The target is a STAS domain-containing protein from Phycisphaerales, and the sequence shown may be just one domain of it. Its binding site is largely helical, with hydrophobic side chains bordered by polar and charged ones.

Target sequence: MSRSTFLQTEPVGNAIVAEILCEQMGERETQIIQDEISAAAEPVGWRLAIDLSNVTFMPSAGLGMLVAIHNSAKLSKGKVAVFGVADDLMMMLKVTHLDKLFAIKPTREAAIKAVS

The starting design is a 93-residue minibinder that meets the site with its second and third helices: SLSRREQIERILEALREAQEEKSPNEDAIRRLEALASIAFEFLLEMREAIERGESDGVTVEELDEVGDLLIEIFDNFVEKVAEKLKAALEKGQ

Predicted starting complex, target first:
Amino acid sequence: MSRSTFLQTEPVGNAIVAEILCEQMGERETQIIQDEISAAAEPVGWRLAIDLSNVTFMPSAGLGMLVAIHNSAKLSKGKVAVFGVADDLMMMLKVTHLDKLFAIKPTREAAIKAVS
Amino acid sequence: SLSRREQIERILEALREAQEEKSPNEDAIRRLEALASIAFEFLLEMREAIERGESDGVTVEELDEVGDLLIEIFDNFVEKVAEKLKAALEKGQ
Repeated sequence: MSRSTFLQTEPVGNAIVAEILCEQMGERETQIIQDEISAAAEPVGWRLAIDLSNVTFMPSAGLGMLVAIHNSAKLSKGKVAVFGVADDLMMMLKVTHLDKLFAIKPTREAAIKAVS
Repeated sequence: SLSRREQIERILEALREAQEEKSPNEDAIRRLEALASIAFEFLLEMREAIERGESDGVTVEELDEVGDLLIEIFDNFVEKVAEKLKAALEKGQ
């Protein structure tokens, strides 16, 4: 439904799907994406599925963004799931233990179901 | 310049101090997010250092402790802040 330089969002049922459009999440891109995700997620009670399928590299700032988004959702009684996670990114999530913090789903449909 | 040993000791000390916080607020969550970014960079660097045999005595168990403490403290901080917000909302009815 809505599209910016780094983010595309689509309402689905009572949730929102946020597709990250950039390949690498540098510090500047991360701040913009975080602000845009927050603005899109708030009206749907932070029921949020994040599509990471375009992301090949996520430095520590991007991982920090995922934590901040998770914390914001939890404070609002929402839920966050991520999908489209490539093997290299999955390894980064496991090394940082972020795979224990939020739901990682194998498909878009599973992610939407988890947060609805 | 800090050695890998010094870096993990500082990270663990900061996490243990955060763990002792009895009444965290949203600002405490923001400070923990900043510490987490430092810790994540260190964890990613150490994964490669271990693969190269260059861990400088930092153990996998210590790295796991960093990750596990971060998750535990985040869950605790967010839960406590959420309870404060819920209580404030109910009083403001």

All structures here are modeled, so every effect on binding is a prediction and not a measurement. Each variant carries a substitution in the binder and is compared with the reference, the best design up to that point.

## Leu44His

Leu44, in helix 2, rests against the target's Met92, Val95 and Thr96. What does Leu44His do?

Prediction: Affinity decreases sharply. Histidine keeps only Met92, while binder Ile29 loses target Asn71 and binder Arg47 loses target Val95. A polar ring probably suits this greasy patch poorly.

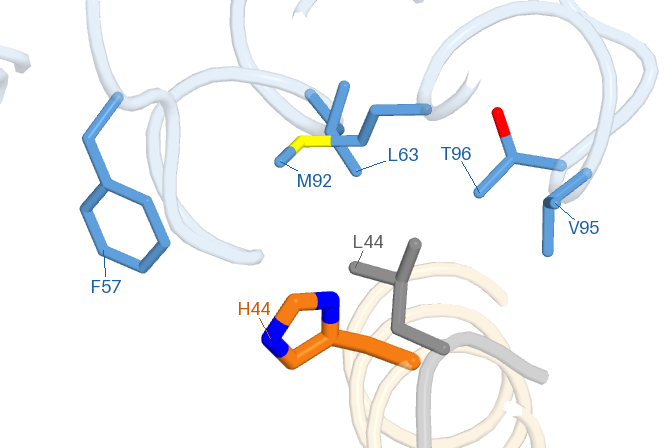
Leu44His near target Met92, Val95 and Thr96, with the old side chain gray, the new one orange and target residues blue. Here and below, any dashes link polar atoms that lie close in one sampled model; a bond that most other predictions lack is treated as absent in the text.

## Leu43Tyr

Next door, Leu43 only grazes the target's Val95 and Thr96. How does Leu43Tyr fare?

Prediction: The calculation strongly disfavors it. The model cannot place this variant with confidence, so its contacts are unknown, though crowding by the ring is plausible.

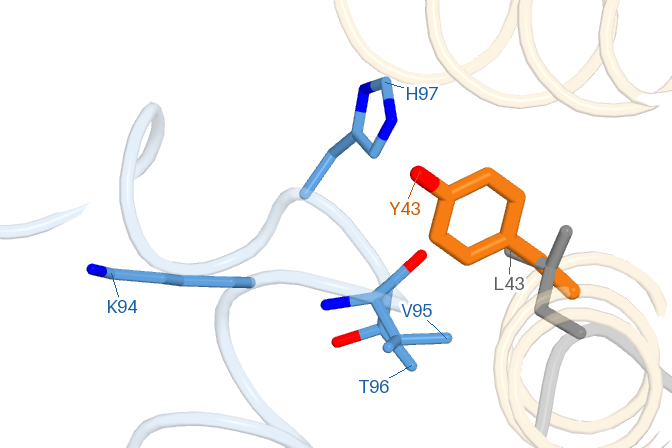
Leu43Tyr, overlaid on the reference pose, near target Val95, Thr96 and His97.

## Leu44Trp

What if Leu44Trp puts a large aromatic where leucine meets target Met92, Val95 and Thr96?

Prediction: Binding is greatly impaired. Tryptophan reaches Met92 and Val95 but not Thr96, and binder Ile29 and Arg47 again lose target Asn71 and Val95. Shape seems to matter as well as hydrophobicity.

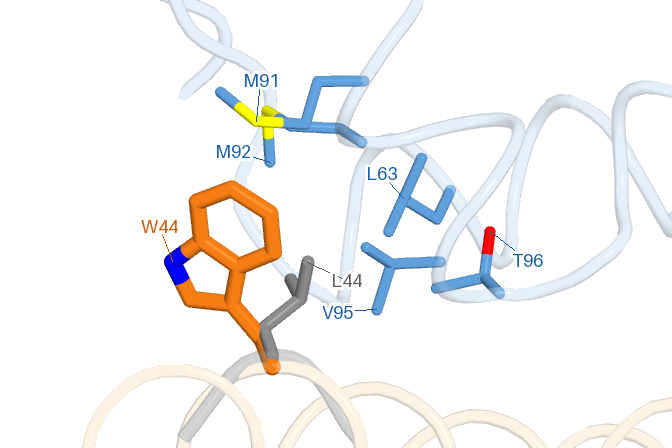
Leu44Trp beside target Met92, Val95 and Thr96.

## Ile71Leu

In helix 3, Ile71 lies against the target's His97 and Leu101. Does Ile71Leu make a difference?

Prediction: Affinity is essentially unchanged. Leucine keeps these partners and adds target Lys100, while binder Asp68 loses a backbone hydrogen bond to target His97. Either isomer appears to fit, and the reference stays.

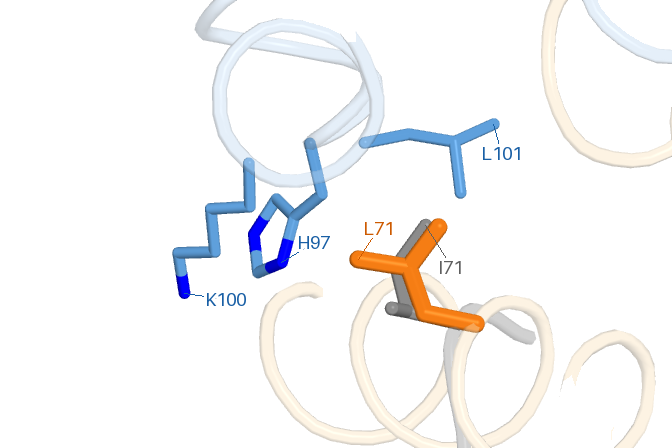
Ile71Leu with target His97, Lys100 and Leu101.

## Ala82Gly

Ala82, farther along helix 3, just brushes target Leu75. What follows from Ala82Gly?

Prediction: The calculation is about neutral, so alanine stays. Glycine makes the same glancing contact, suggesting that the methyl group contributes little.

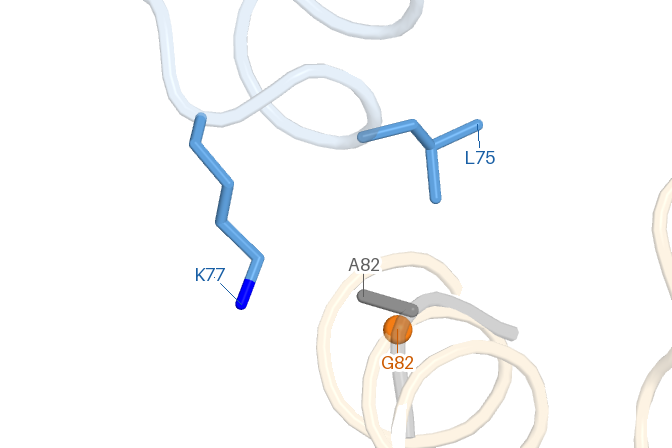
Ala82Gly near target Leu75 and Lys77.

## Arg30Ala

Arg30, in helix 2, has no lasting contact with the target. What happens with Arg30Ala?

Prediction: Affinity decreases. Alanine makes no stable contact either, but the neighboring binder Ile29 loses target Asn71, so the effect may be indirect.

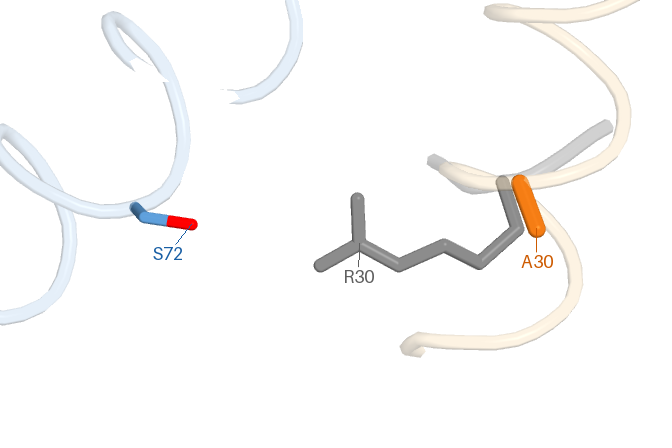
Arg30Ala near target Ser72.

## Leu43Phe

Leu43 skims target Val95 and Thr96. What does Leu43Phe, a ring without a hydroxyl, bring?

Prediction: It is heavily disfavored. Phenylalanine presses against Val95 and Thr96, but binder Asp68 loses its hydrogen bonds to target His97. The added bulk may gain local packing by disturbing polar contacts nearby.

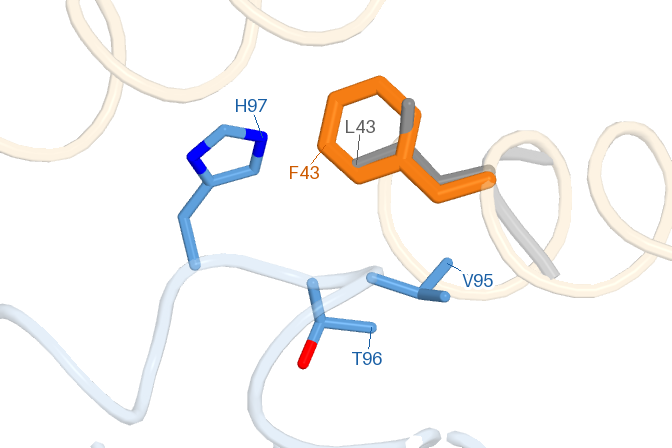
Leu43Phe beside target Val95, Thr96 and His97.

## Leu44Gln

Leu44Gln places a flexible amide where leucine contacts target Met92, Val95 and Thr96. What is the effect?

Prediction: Affinity falls steeply. Glutamine only grazes those residues, along with target Met58, Ser60 and Leu63. Like histidine and tryptophan, it apparently cannot reproduce leucine's compact, nonpolar fit.

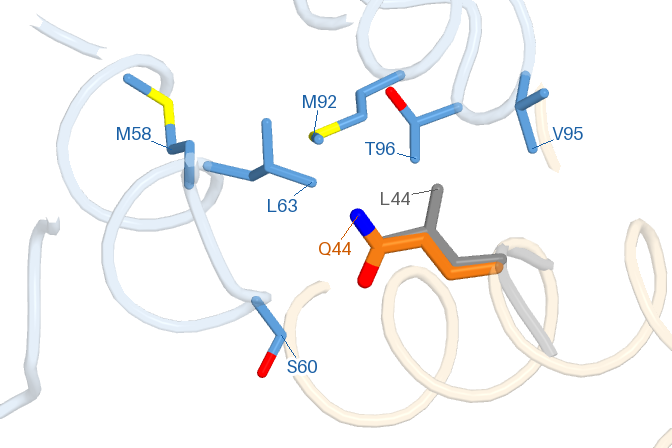
Leu44Gln among target Met58, Ser60, Leu63, Met92, Val95 and Thr96.

## Ala39Val

Ala39 sits in helix 2 without a stable target contact. How does Ala39Val compare?

Prediction: Binding improves, and this variant becomes the reference. Valine has no regular target partner either, so the contacts do not explain the gain. Firmer packing within the binder is one possibility.

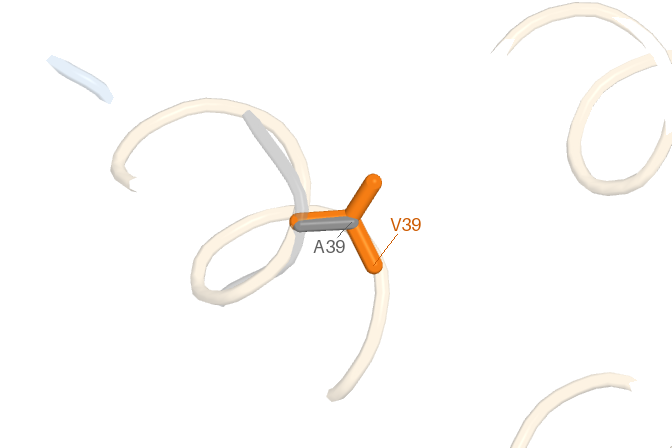
Ala39Val, with no target residue close enough to be drawn.

## Phe40Met

Phe40, in helix 2, nestles among the target's Leu63, Val67, Thr96 and Leu98. What does Phe40Met change?

Prediction: The substitution is disfavored. Methionine reaches the same residues, but a flexible chain probably fills this hydrophobic surface less well than a broad, rigid ring.

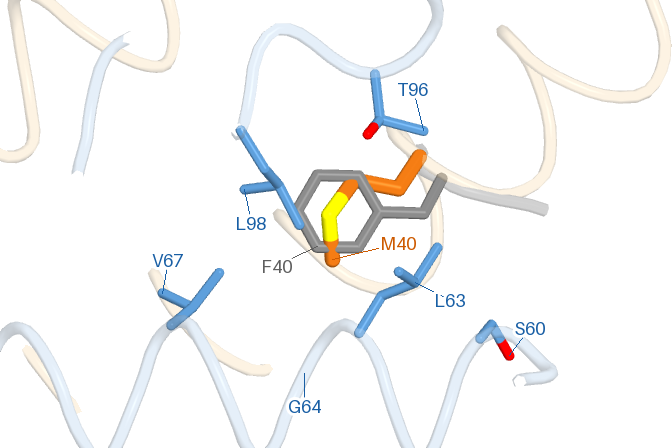
Phe40Met among target Leu63, Val67, Thr96 and Leu98.

## Arg47Leu

In the current reference, Arg47 of helix 2 leans on target Val95. Where does Arg47Leu lead?

Prediction: Affinity decreases substantially. Leucine touches target Met91 as well as Val95, so the contacts alone do not account for the loss.

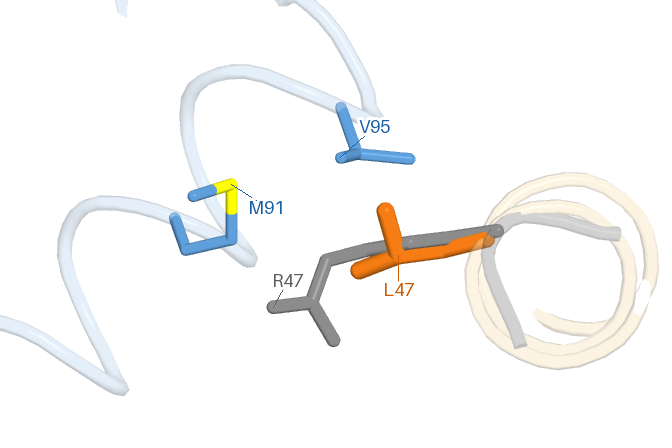
Arg47Leu beside target Met91 and Val95.

## Glu33Asp

Glu33, in helix 2, lies against target Ala68 and hydrogen-bonds to target Asn71. What happens when Glu33Asp shortens it?

Prediction: Binding is severely impaired. Aspartate keeps the hydrogen bond but loses Ala68. With the charge unchanged, glutamate's extra methylene likely supplies useful reach and packing.

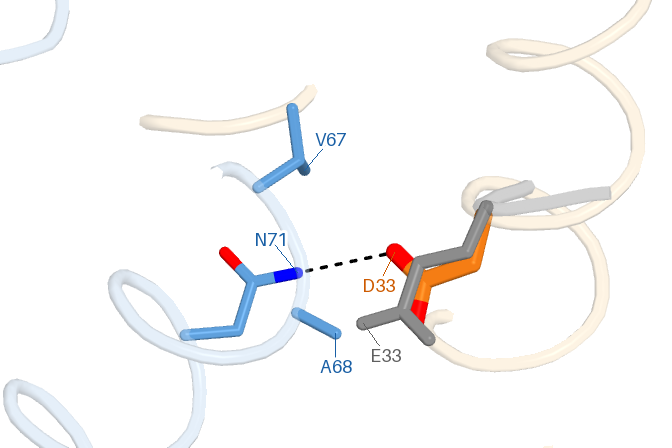
Glu33Asp with target Val67, Ala68 and Asn71.

## Arg47Trp

Consider Arg47 again, resting on target Val95. How does Arg47Trp do?

Prediction: Affinity holds about steady, and arginine stays. Tryptophan contacts target Met91 and Val95, and binder Asp64 gains a hydrogen bond to target His97. Since leucine has the same partners, a long side chain with a flat end may matter here more than charge.

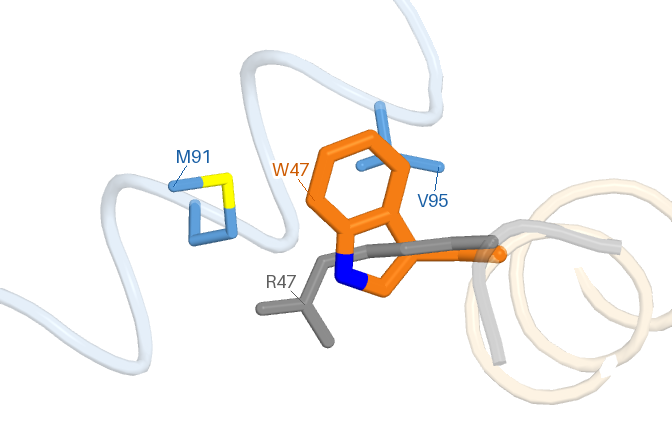
Arg47Trp beside target Met91 and Val95.

## Phe74Ile

Phe74, in helix 3, contacts the target's Val67 and Asn71. What comes of Phe74Ile?

Prediction: The calculation favors it, and it joins Ala39Val in the reference. Isoleucine keeps Val67 and trades Asn71 for target Leu101. The smaller, branched side chain probably fits better between these aliphatic partners.

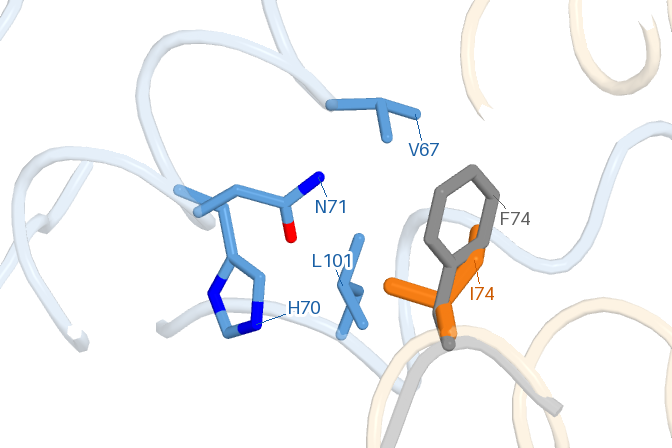
Phe74Ile among target Val67, His70, Asn71 and Leu101.

## Lys86Glu

Lys86, in helix 3, has no persistent target partner. Does the charge reversal Lys86Glu matter?

Prediction: There is little change in affinity, so lysine stays. Glutamate brushes target Lys77, while binder Asp75 loses its salt bridge to target Lys74. The effects may offset each other, or both may be small.

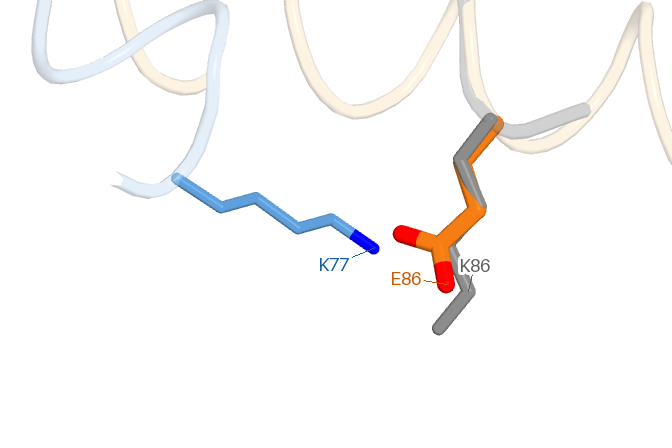
Lys86Glu near target Lys77.

## Leu43Phe with Val39 and Ile74

With Ala39Val/Phe74Ile in the binder, Leu43 now rests against target Thr96. How does Leu43Phe behave in this setting?

Prediction: Binding is impaired. Phenylalanine contacts target Val95 and Thr96, but binder Leu44 leaves them for target Pro59, and binder Asp64 loses target His97. Binder Phe40 and Glu41 gain packing and a hydrogen bond, respectively, with target Ser60. The ring again seems to displace its neighbors.

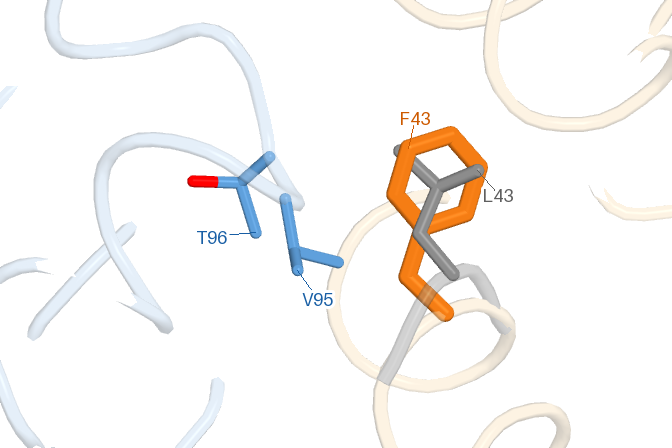
Leu43Phe beside target Val95 and Thr96.

## Ile71Lys

Ile71Lys introduces a positive charge where isoleucine meets target His97 and Leu101. What is the result?

Prediction: Affinity drops markedly. Lysine contacts target Lys100 and Leu101 but not His97. Binder Asp64 also loses target His97, binder Asp68 loses its backbone hydrogen bond to it, and binder Leu43 loses target Thr96. Leucine gives up that same bond harmlessly, so a charge beside Lys100, in a spot suited to a hydrophobe, is the likelier cause.

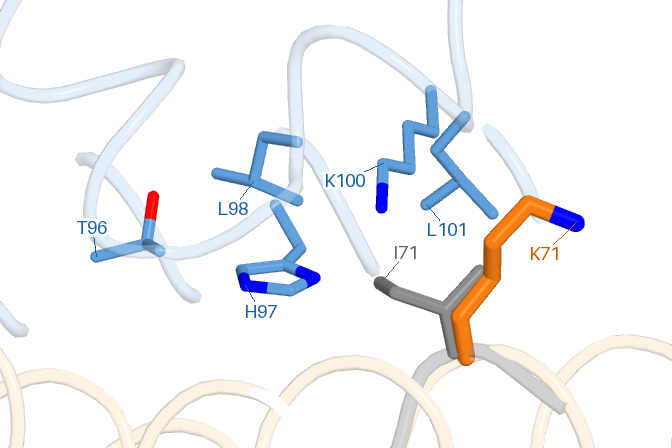
Ile71Lys near target His97, Lys100 and Leu101.

## Glu41Asp

Glu41, in helix 2, makes only faint contact with target Ser60. What does Glu41Asp do?

Prediction: The calculation shows no clear preference, and glutamate stays. Aspartate hydrogen-bonds to Ser60, while binder Phe40 loses target Gly64, perhaps an even exchange.

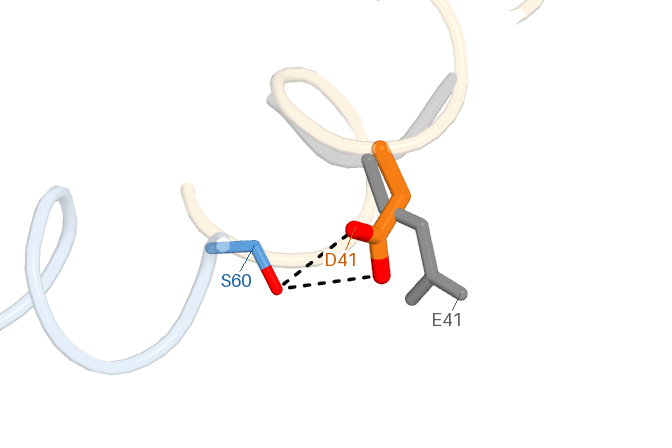
Glu41Asp beside target Ser60.

## What this target wants

The best design overall is Ala39Val/Phe74Ile, with a confidently modeled interface and a predicted affinity far above that of the start.

Final sequence: SLSRREQIERILEALREAQEEKSPNEDAIRRLEALASIVFEFLLEMREAIERGESDGVTVEELDEVGDLLIEIIDNFVEKVAEKLKAALEKGQ

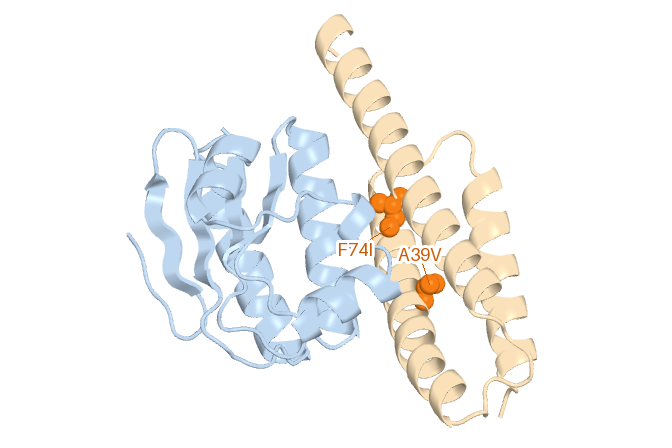
The final complex, with the target pale blue, the binder pale orange and the Ala39Val/Phe74Ile side chains as orange spheres.

The predictions favor a closely fitted hydrophobic center. In binder helix 2, that means an aromatic Phe40 over target Leu63, Val67, Thr96 and Leu98, Leu44 against target Met92, Val95 and Thr96, and leucine at 43. In helix 3, they favor isoleucine or leucine at 71 and isoleucine at 74, both reaching target Leu101.

Around that center, they favor the full length of binder Glu33 for target Ala68 and Asn71, and arginine or tryptophan at binder position 47 over target Val95. Binder Val39 and Arg30 are preferred to alanine despite lacking stable target contacts. The modeled interface also includes binder Asp64 and Asp68 at target His97, and binder Val78 and Val81 at target Leu75, though none of these is varied. Binder positions 41, 82 and 86 tolerate the substitutions tried.

The calculations argue against aromatic rings at binder position 43, polar or bulky residues at 44, lysine at 71, methionine at 40, aspartate at 33 and leucine at 47. On this surface, they favor side chains that fit without dislodging their neighbors, and an added contact alone does not ensure higher predicted affinity.